# Shaping a minibinder against a Tat signal sequence protein

The starting design is an 87-residue minibinder that lays its third strand alongside a strand of the target, with its second helix and nearby loops extending the interface. The target is an alphaproteobacterial protein annotated as a Tat (twin-arginine translocation) pathway signal sequence.

Target: MMPKFLTAMAVATVTTLGSSAAFAQDGGFGLELNNAREAENGCRMTYVARNGTGTDLSAISFEVAVFDAEDIVSRLLILEFGALTNGRTKVVQFDLADQPCEGISRLLVNSVSECSAAEGEAPDCMAVLNASSRTDIGFGL

Starting design: MDLEIDLPDPDGNVLRVRARSGEQAARPGLISPRLAAALRSFLNADDGPDLRDVLVEIQRDERGRIWRVYHFRNAAGRAAFLERLRQ

Co-folded model of the target and the binder:
């Protein structure tokens, strides 16, 4: 006669610390705040725009609201990228005068200012827009 | 319709432009055709980034008048834009 031992195996719940992996945004318009640093003429901002819409754009621009350190809208900007062929990436850089970077809490894409196709119909650039930031300044819709 | 041009600093990198009258003077989303053409020509020039990059800002003055404020990378960029605007 052999004794029966019931061994309760504790199920160790492995809690994976998942990074919030940004899902890849294919087939849309990518707009990234790539860098922000203090410079001679104010907060120097670098934007990276990628046209993945499938359409060659003769003009693409966005209205962006600047929120100050108290989360109040303080300025309205138009980010102008000019013409941007499908599949291309363009980098623009400029200084926002009279504005230290630390005084900006976040940026908001308020609207598409222009989205014009070189030929045929333009896409709905707002609907396919993915705004992101690699900086401490948030940048979204 | 005529444009009002303001250079806050004679050697600086900022240009302020306003339509003097008409719908362009009253609506921030309606850019004058002359200003739009100059901007498109500037942004698409086959020059270095110093002569293509510009930030546009919409400002209202104390009287509610709408200014398009152009922040260039340097004075040379501002001068190049002004040249296109005057053509």
């Amino acid at each position: 006669m052999m004794p029966k031992f019931l061994t309760a195996m504790a199920v160790a719940t492995v809690t994976t610390l998942g990074s919030s992996a940004a899902f890849a945004q294919d087939g849309g318009f990518g707009l990234e705040l790539n860098n922000a640093r203090e410079a001679e003429n104010g907060c120097r901002m670098t934007y990276v725009a990628r046209n993945g819409t499938g359409t060659d754009l003769s003009a693409i621009s966005f209205e962006v609201a600047v929120f100050d350190a108290e989360d109040i809208v303080s300025r309205l900007l138009i980010l102008e990228f000019g013409a941007l062929t499908n599949g291309r990436t363009k980098v623009v850089q400029f200084d926002l005068a009279d504005q230290p970077c630390e005084g900006i809490s976040r940026l908001l894409v308020n609207s598409v200012s222009e989205c014009s196709a070189a030929e045929g119909e333009a896409p709905d650039c707002m609907a396919v827009l993915n705004a992101s930031s690699r900086t401490d300044i948030g940048f979204g819709l | 319709m005529d444009l009002e041009i303001d250079l806050p600093d004679p050697d600086g990198n900022v240009l302020r432009v306003r339509a003097r009258s008409g719908e362009q003077a009253a609506r921030p989303g309606l850019i004058s055709p002359r200003l739009a053409a100059a901007l498109r020509s500037f942004l698409n020039a086959d020059d270095g980034p110093d002569l293509r990059d510009v930030l546009v800002e919409i400002q209202r003055d104390e009287r509610g008048r709408i200014w398009r404020v152009y922040h260039f990378r340097n004075a040379a960029g501002r001068a190049a834009f002004l040249e296109r605007l005057r053509q």

All structures and outcomes here are computed predictions, not laboratory measurements. Each trial is made from and compared with the working design, the best one so far.

## Strand 3 and its surroundings

Trial 1. What does V54E+I58E do in strand 3?

Result: The predicted effect is strongly negative. Binder Val54 grazes target Glu80 and Phe94, while binder Ile58 pairs its backbone with target Leu76. The variant has no reliable placement. Repulsion from target Glu80 could contribute, but neither mutation is tested alone.

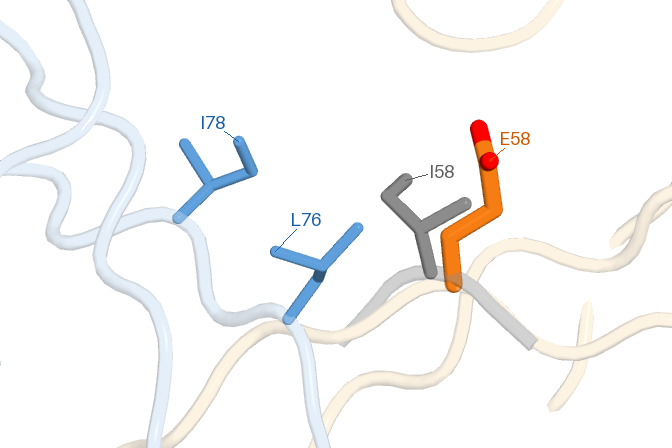
I58E overlaid on the earlier pose, with the old side chain gray, the new one orange, and target Leu76 and Ile78 blue. Each close-up shows one of several predicted models, with close polar atoms joined by dashes; some don't hold up in repeat predictions, and the text doesn't count them.

Trial 2. How does L43V+L55N, in helix 2 and strand 3, fare?

Result: It is expected to hurt badly. Binder Leu43 rests against target Glu80 and Gly82, and binder Leu55 against target Leu77, Phe94 and Leu96. With the first shortened and the second made polar, no convincing complex emerges, perhaps because packing suffers.

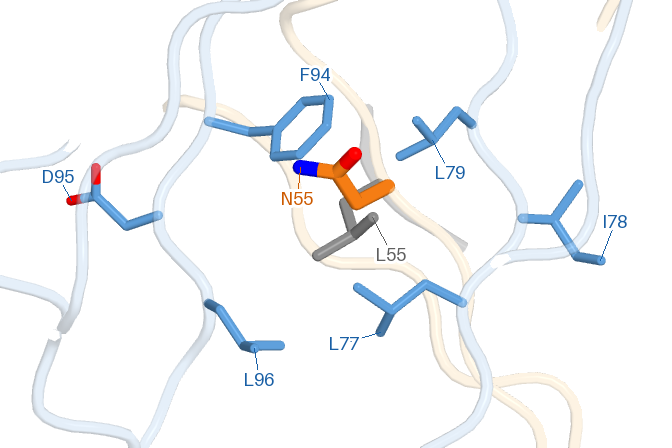
L55N overlaid on the earlier pose, near target Leu77, Phe94 and Leu96.

Trial 3. What about N44H+L55W, which puts rings in helix 2 and strand 3?

Result: The prediction is sharply negative. Binder Asn44 originally hydrogen-bonds to the backbone of target Ala83, but the variant cannot be placed with confidence. Histidine may disrupt that bond, or tryptophan may crowd the target's hydrophobic patch.

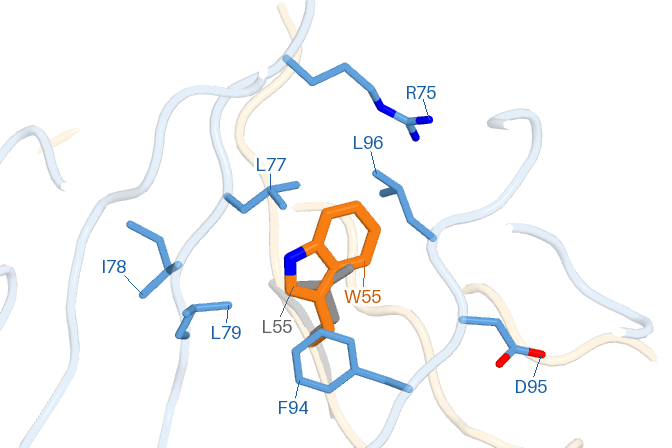
L55W overlaid on the earlier pose, near target Leu77, Leu79 and Phe94.

Trial 4. How does N44M+L55F fare at the same positions?

Result: This is also expected to hurt greatly, leaving the binder's position uncertain. Methionine lacks asparagine's hydrogen-bonding amide, and phenylalanine is bulkier than leucine; either could be responsible.

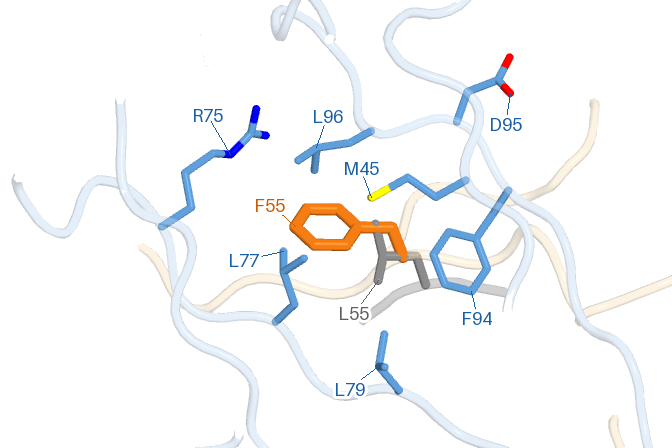
L55F overlaid on the earlier pose, near target Leu77, Phe94 and Leu96.

Trial 5. What follows from changing strand 3's charges with L55E+E57R?

Result: A large negative effect is predicted, with no dependable pose. Binder Glu57 normally lies against target Leu77 and forms a salt bridge with target Arg75. Arginine there would face a like charge, while binder Glu55 would face hydrophobic side chains.

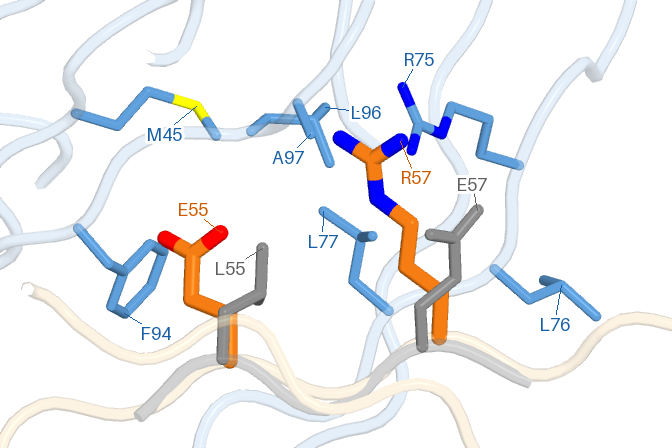
L55E+E57R overlaid on the earlier pose, near target Arg75, Leu77 and Phe94.

Trial 6. What does D53L do in the loop before strand 3?

Result: On its own, it is expected to hurt severely. Binder Asp53 touches target Val92 and hydrogen-bonds to the backbone of target Gln93. Leucine's side chain cannot form hydrogen bonds, which may explain why the variant finds no clear placement.

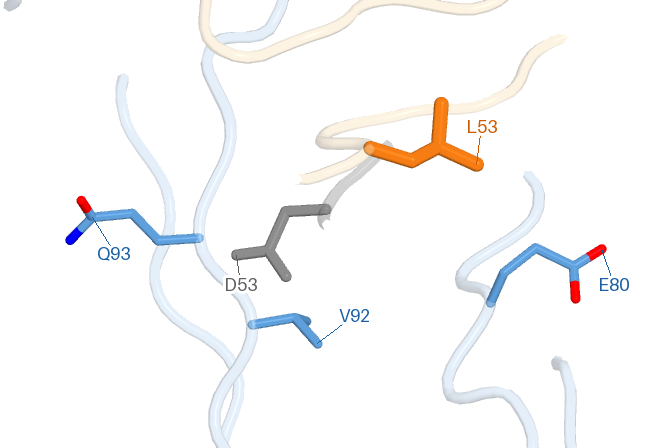
D53L overlaid on the earlier pose, near target Val92 and Gln93.

Trial 7. How does Q24D+L55A, in helix 1 and strand 3, fare?

Result: The predicted effect is strongly positive, and both mutations enter the working design. Binder position 24 makes no lasting contact before or after. Binder Ala55 keeps only target Phe94 of leucine's partners.

Elsewhere, binder Asn13 gains a hydrogen bond to the backbone of target Asp95, and binder Val54 and His71 settle against target Glu80 and Leu96, respectively. Binder Val56 loses its packing with target Ile78, and binder Ile58 its backbone bond to target Leu76. A smaller side chain at 55 may let the binder reseat, although its contribution is not separated from that of Q24D.

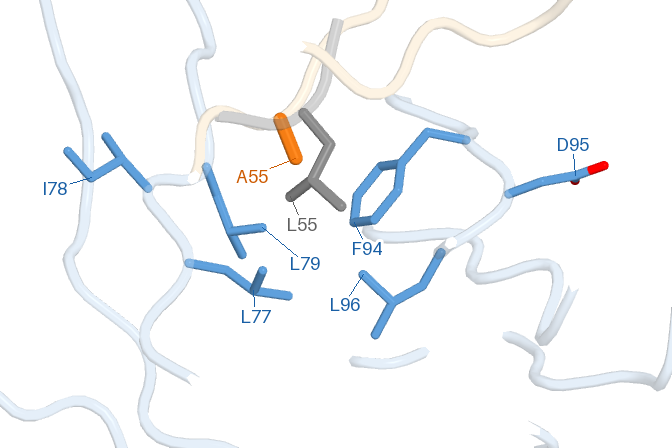
L55A with target Leu77, Phe94 and Leu96.

Trial 8. What happens with N44L+D53V, in helix 2 and the loop before strand 3?

Result: The pair is expected to hurt considerably, and no trustworthy pose remains. Binder Asn44 and Asp53 hydrogen-bond to the target backbone at Ala83 and Gln93, a role that nonpolar replacements probably cannot fill.

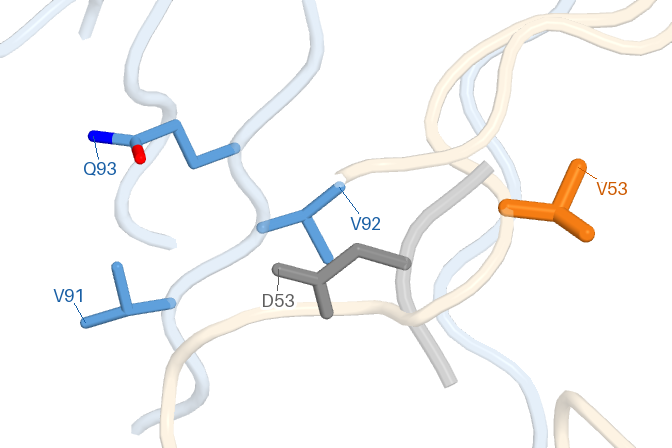
D53V overlaid on the earlier pose, near target Val91, Val92 and Gln93.

Trial 9. What does lengthening a strand 3 side chain with V54M do?

Result: Its predicted effect is negative. Binder Met54 lies against target Glu80 as valine does, and binder Arg73 gains a hydrogen bond to target Gln93. These contacts do not explain the decline.

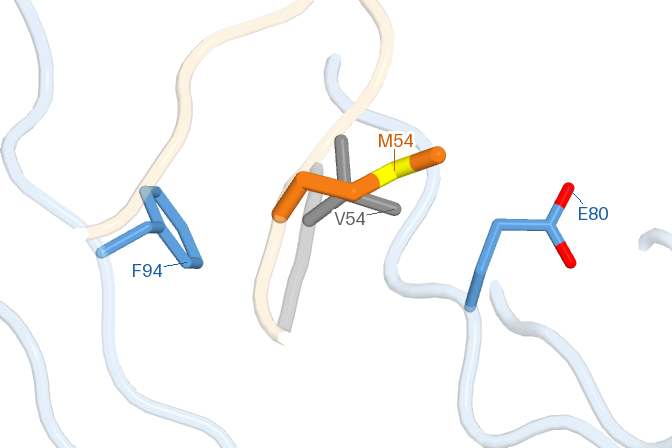
V54M with target Glu80 and Phe94.

Trial 10. How does D53L+V56A, spanning the loop and strand 3, fare?

Result: The prediction is heavily negative, with the binder's placement unresolved. Binder Val56 pairs its backbone with target Ile78; alanine could too, but favors strands less. D53L, harmful alone earlier, may be sufficient cause.

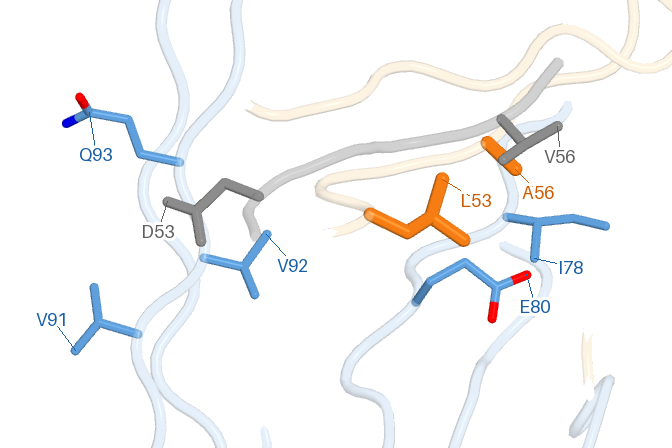
D53L+V56A with target Ile78, Val92 and Gln93.

## The loop after strand 4 and other interface positions

Trial 11. What comes of E57R+F72L, in strand 3 and the loop after strand 4?

Result: It is expected to hurt greatly, and the complex becomes uncertain. Binder Phe72 only brushes target Phe94 and Asp95, whereas binder Glu57 pairs with target Arg75. Charge reversal is a plausible cause, though F72L may also matter.

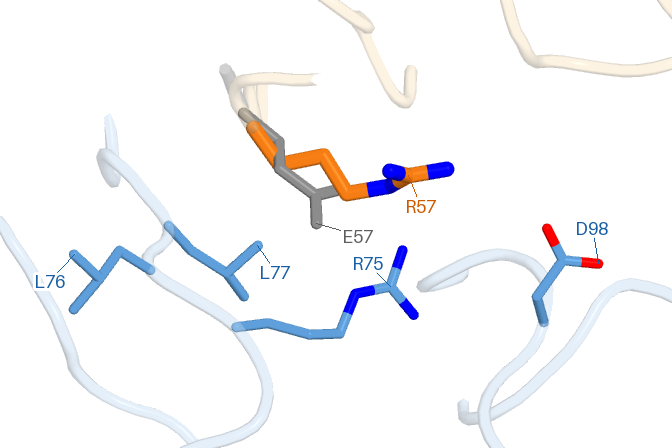
E57R overlaid on the earlier pose, near target Arg75 and Leu77.

Trial 12. What does G77A do in helix 3?

Result: A negative effect is predicted. Neither glycine nor alanine here contacts the target consistently. Binder Arg40 gains a salt bridge with target Glu114, and binder Arg73 a hydrogen bond to target Gln93, so the contacts leave the outcome unexplained.

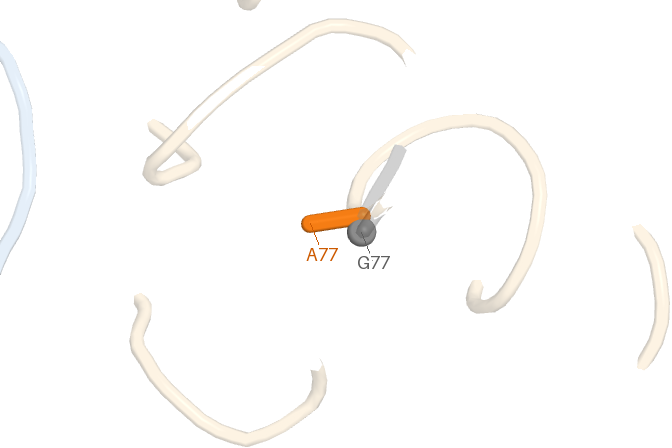
G77A, with no target residue close enough to draw.

Trial 13. How about L43K+R73S, in helix 2 and the loop after strand 4?

Result: The predicted effect is very negative. Binder Leu43 rests on target Glu80 and Gly82, and binder Arg73 on target Gln93; the variant has no credible pose. Lost packing at either site may outweigh any attraction between lysine and target Glu80.

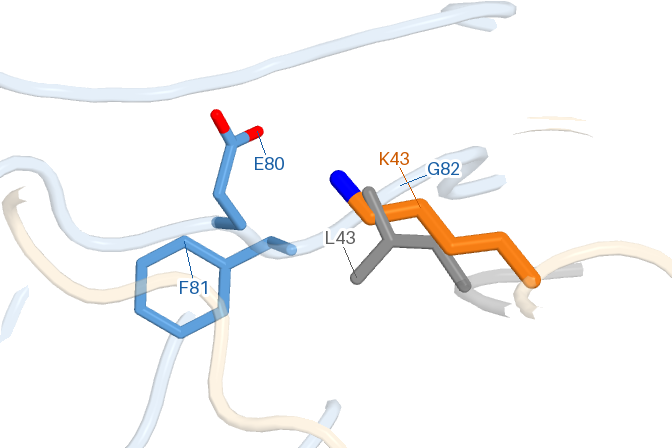
L43K overlaid on the earlier pose, near target Glu80, Phe81 and Gly82.

Trial 14. What does V54L+F72L do in strand 3 and that same loop?

Result: It is expected to hurt substantially. Binder Leu54 still meets target Glu80, and binder Leu72 still skims target Phe94 and Asp95. The unchanged contacts offer no explanation.

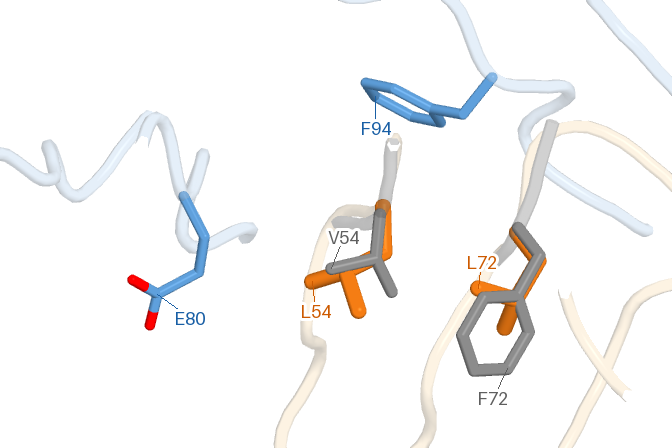
V54L+F72L with target Glu80 and Phe94.

## The loop before strand 3 and the supporting fold

Trial 15. How does the loop mutation D53S fare?

Result: It is expected to help and joins the working design. Binder Ser53 keeps aspartate's contact with target Val92 and its bond to the backbone of target Gln93, and now also packs against that glutamine. Binder Phe72 gains a backbone pairing with target Asp95. Meanwhile, binder Val54 loses its packing with target Glu80, and binder Arg73 meets target Arg44 despite their like charges. Set against leucine's outcome, this suggests that position 53 suits a small side chain able to hydrogen-bond.

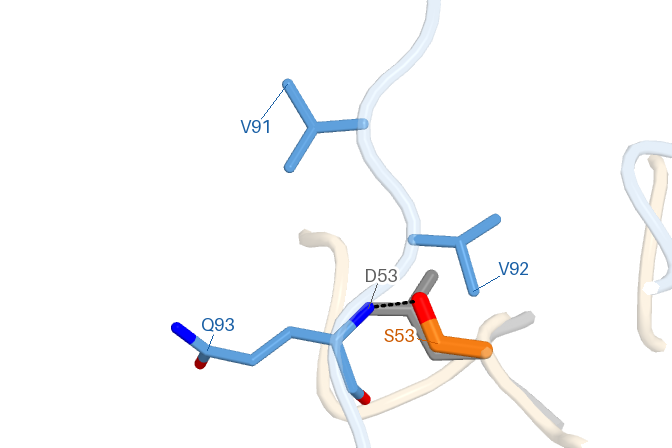
D53S with target Val91, Val92 and Gln93.

Trial 16. What follows from G22A+P49A, in helix 1 and the loop before strand 3?

Result: The predicted effect is positive, and both are carried forward. Binder Ala49 sits against target Val91, which proline only grazes, while binder position 22 remains without steady contact. Closer loop packing or a steadier helix could each contribute.

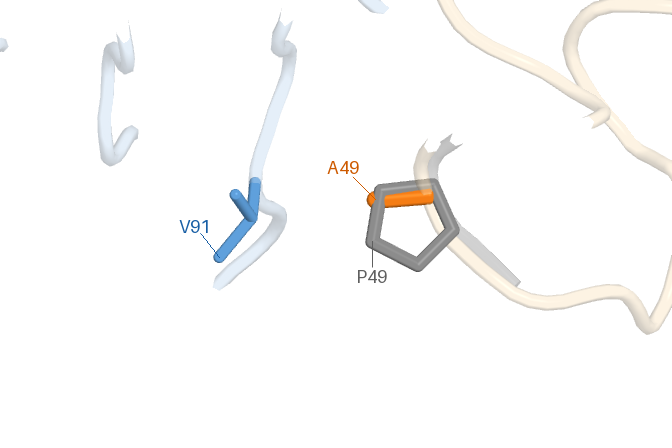
P49A with target Val91.

Trial 17. What does S53F+I66L do in that loop and strand 4?

Result: It is expected to hurt badly. Binder position 66 has no persistent contact either way. Binder Phe53 lies across target Gln93, Phe94 and Asp95 without serine's hydrogen bond, and the binder shifts. Binder Arg27 and Leu39 gain contacts with target Ser113 and Glu80, respectively, but binder Asn13 loses target Asn41 and Asp95, and binder Leu43 loses its backbone bond to target Lys90. The bulky ring plausibly displaces the loop, though it is not tested alone.

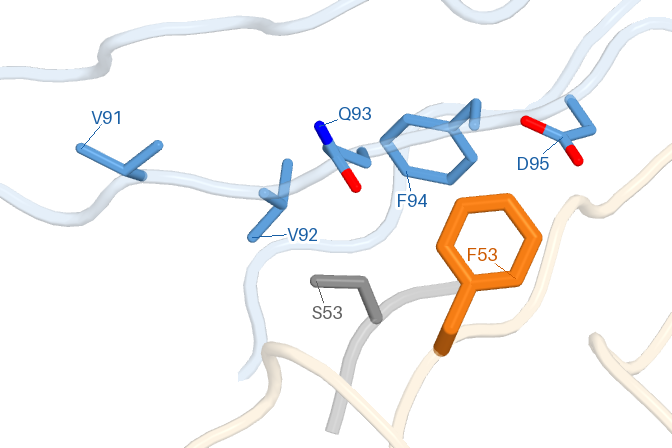
S53F with target Gln93, Phe94 and Asp95.

## The interface as a whole

The best design comes from trial 16 and carries G22A+Q24D+P49A+D53S+L55A. It is predicted to be far better than the start, with a confidently modelled interface.

Final design: MDLEIDLPDPDGNVLRVRARSAEDAARPGLISPRLAAALRSFLNADDGADLRSVAVEIQRDERGRIWRVYHFRNAAGRAAFLERLRQ

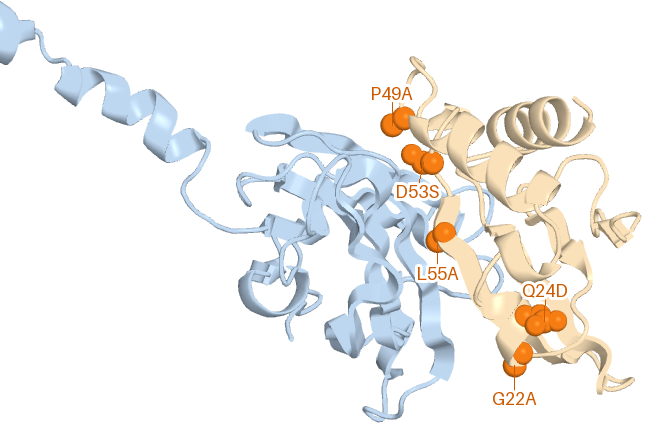
The final complex, with the target pale blue, the binder pale orange and side chains that differ from the start as orange spheres.

The predictions favor a binder that hydrogen-bonds to the target's exposed backbone. Binder Val56 and Phe72 pair backbones with target Ile78 and Asp95, while binder Asn13, Asn44, Arg52, Ser53 and His71 reach the backbone at target Asp95, Ala83, Val91, Gln93 and Ala97, respectively.

The clearest side-chain preference is for a small, polar residue at binder position 53. Paired mutations suggest, less firmly, alanine at binder positions 55 and 49, facing target Phe94 and Val91. They also support keeping binder Leu43 for packing, Asn44 for its hydrogen bond and Glu57 for its charge opposite target Arg75.

On the binder, the predictions disfavor hydrophobic residues at 53, methionine at 54 and alanine at 77. With the same caution about pairs, they argue against aromatic or polar residues at 55, arginine at 57 and leucine at 72.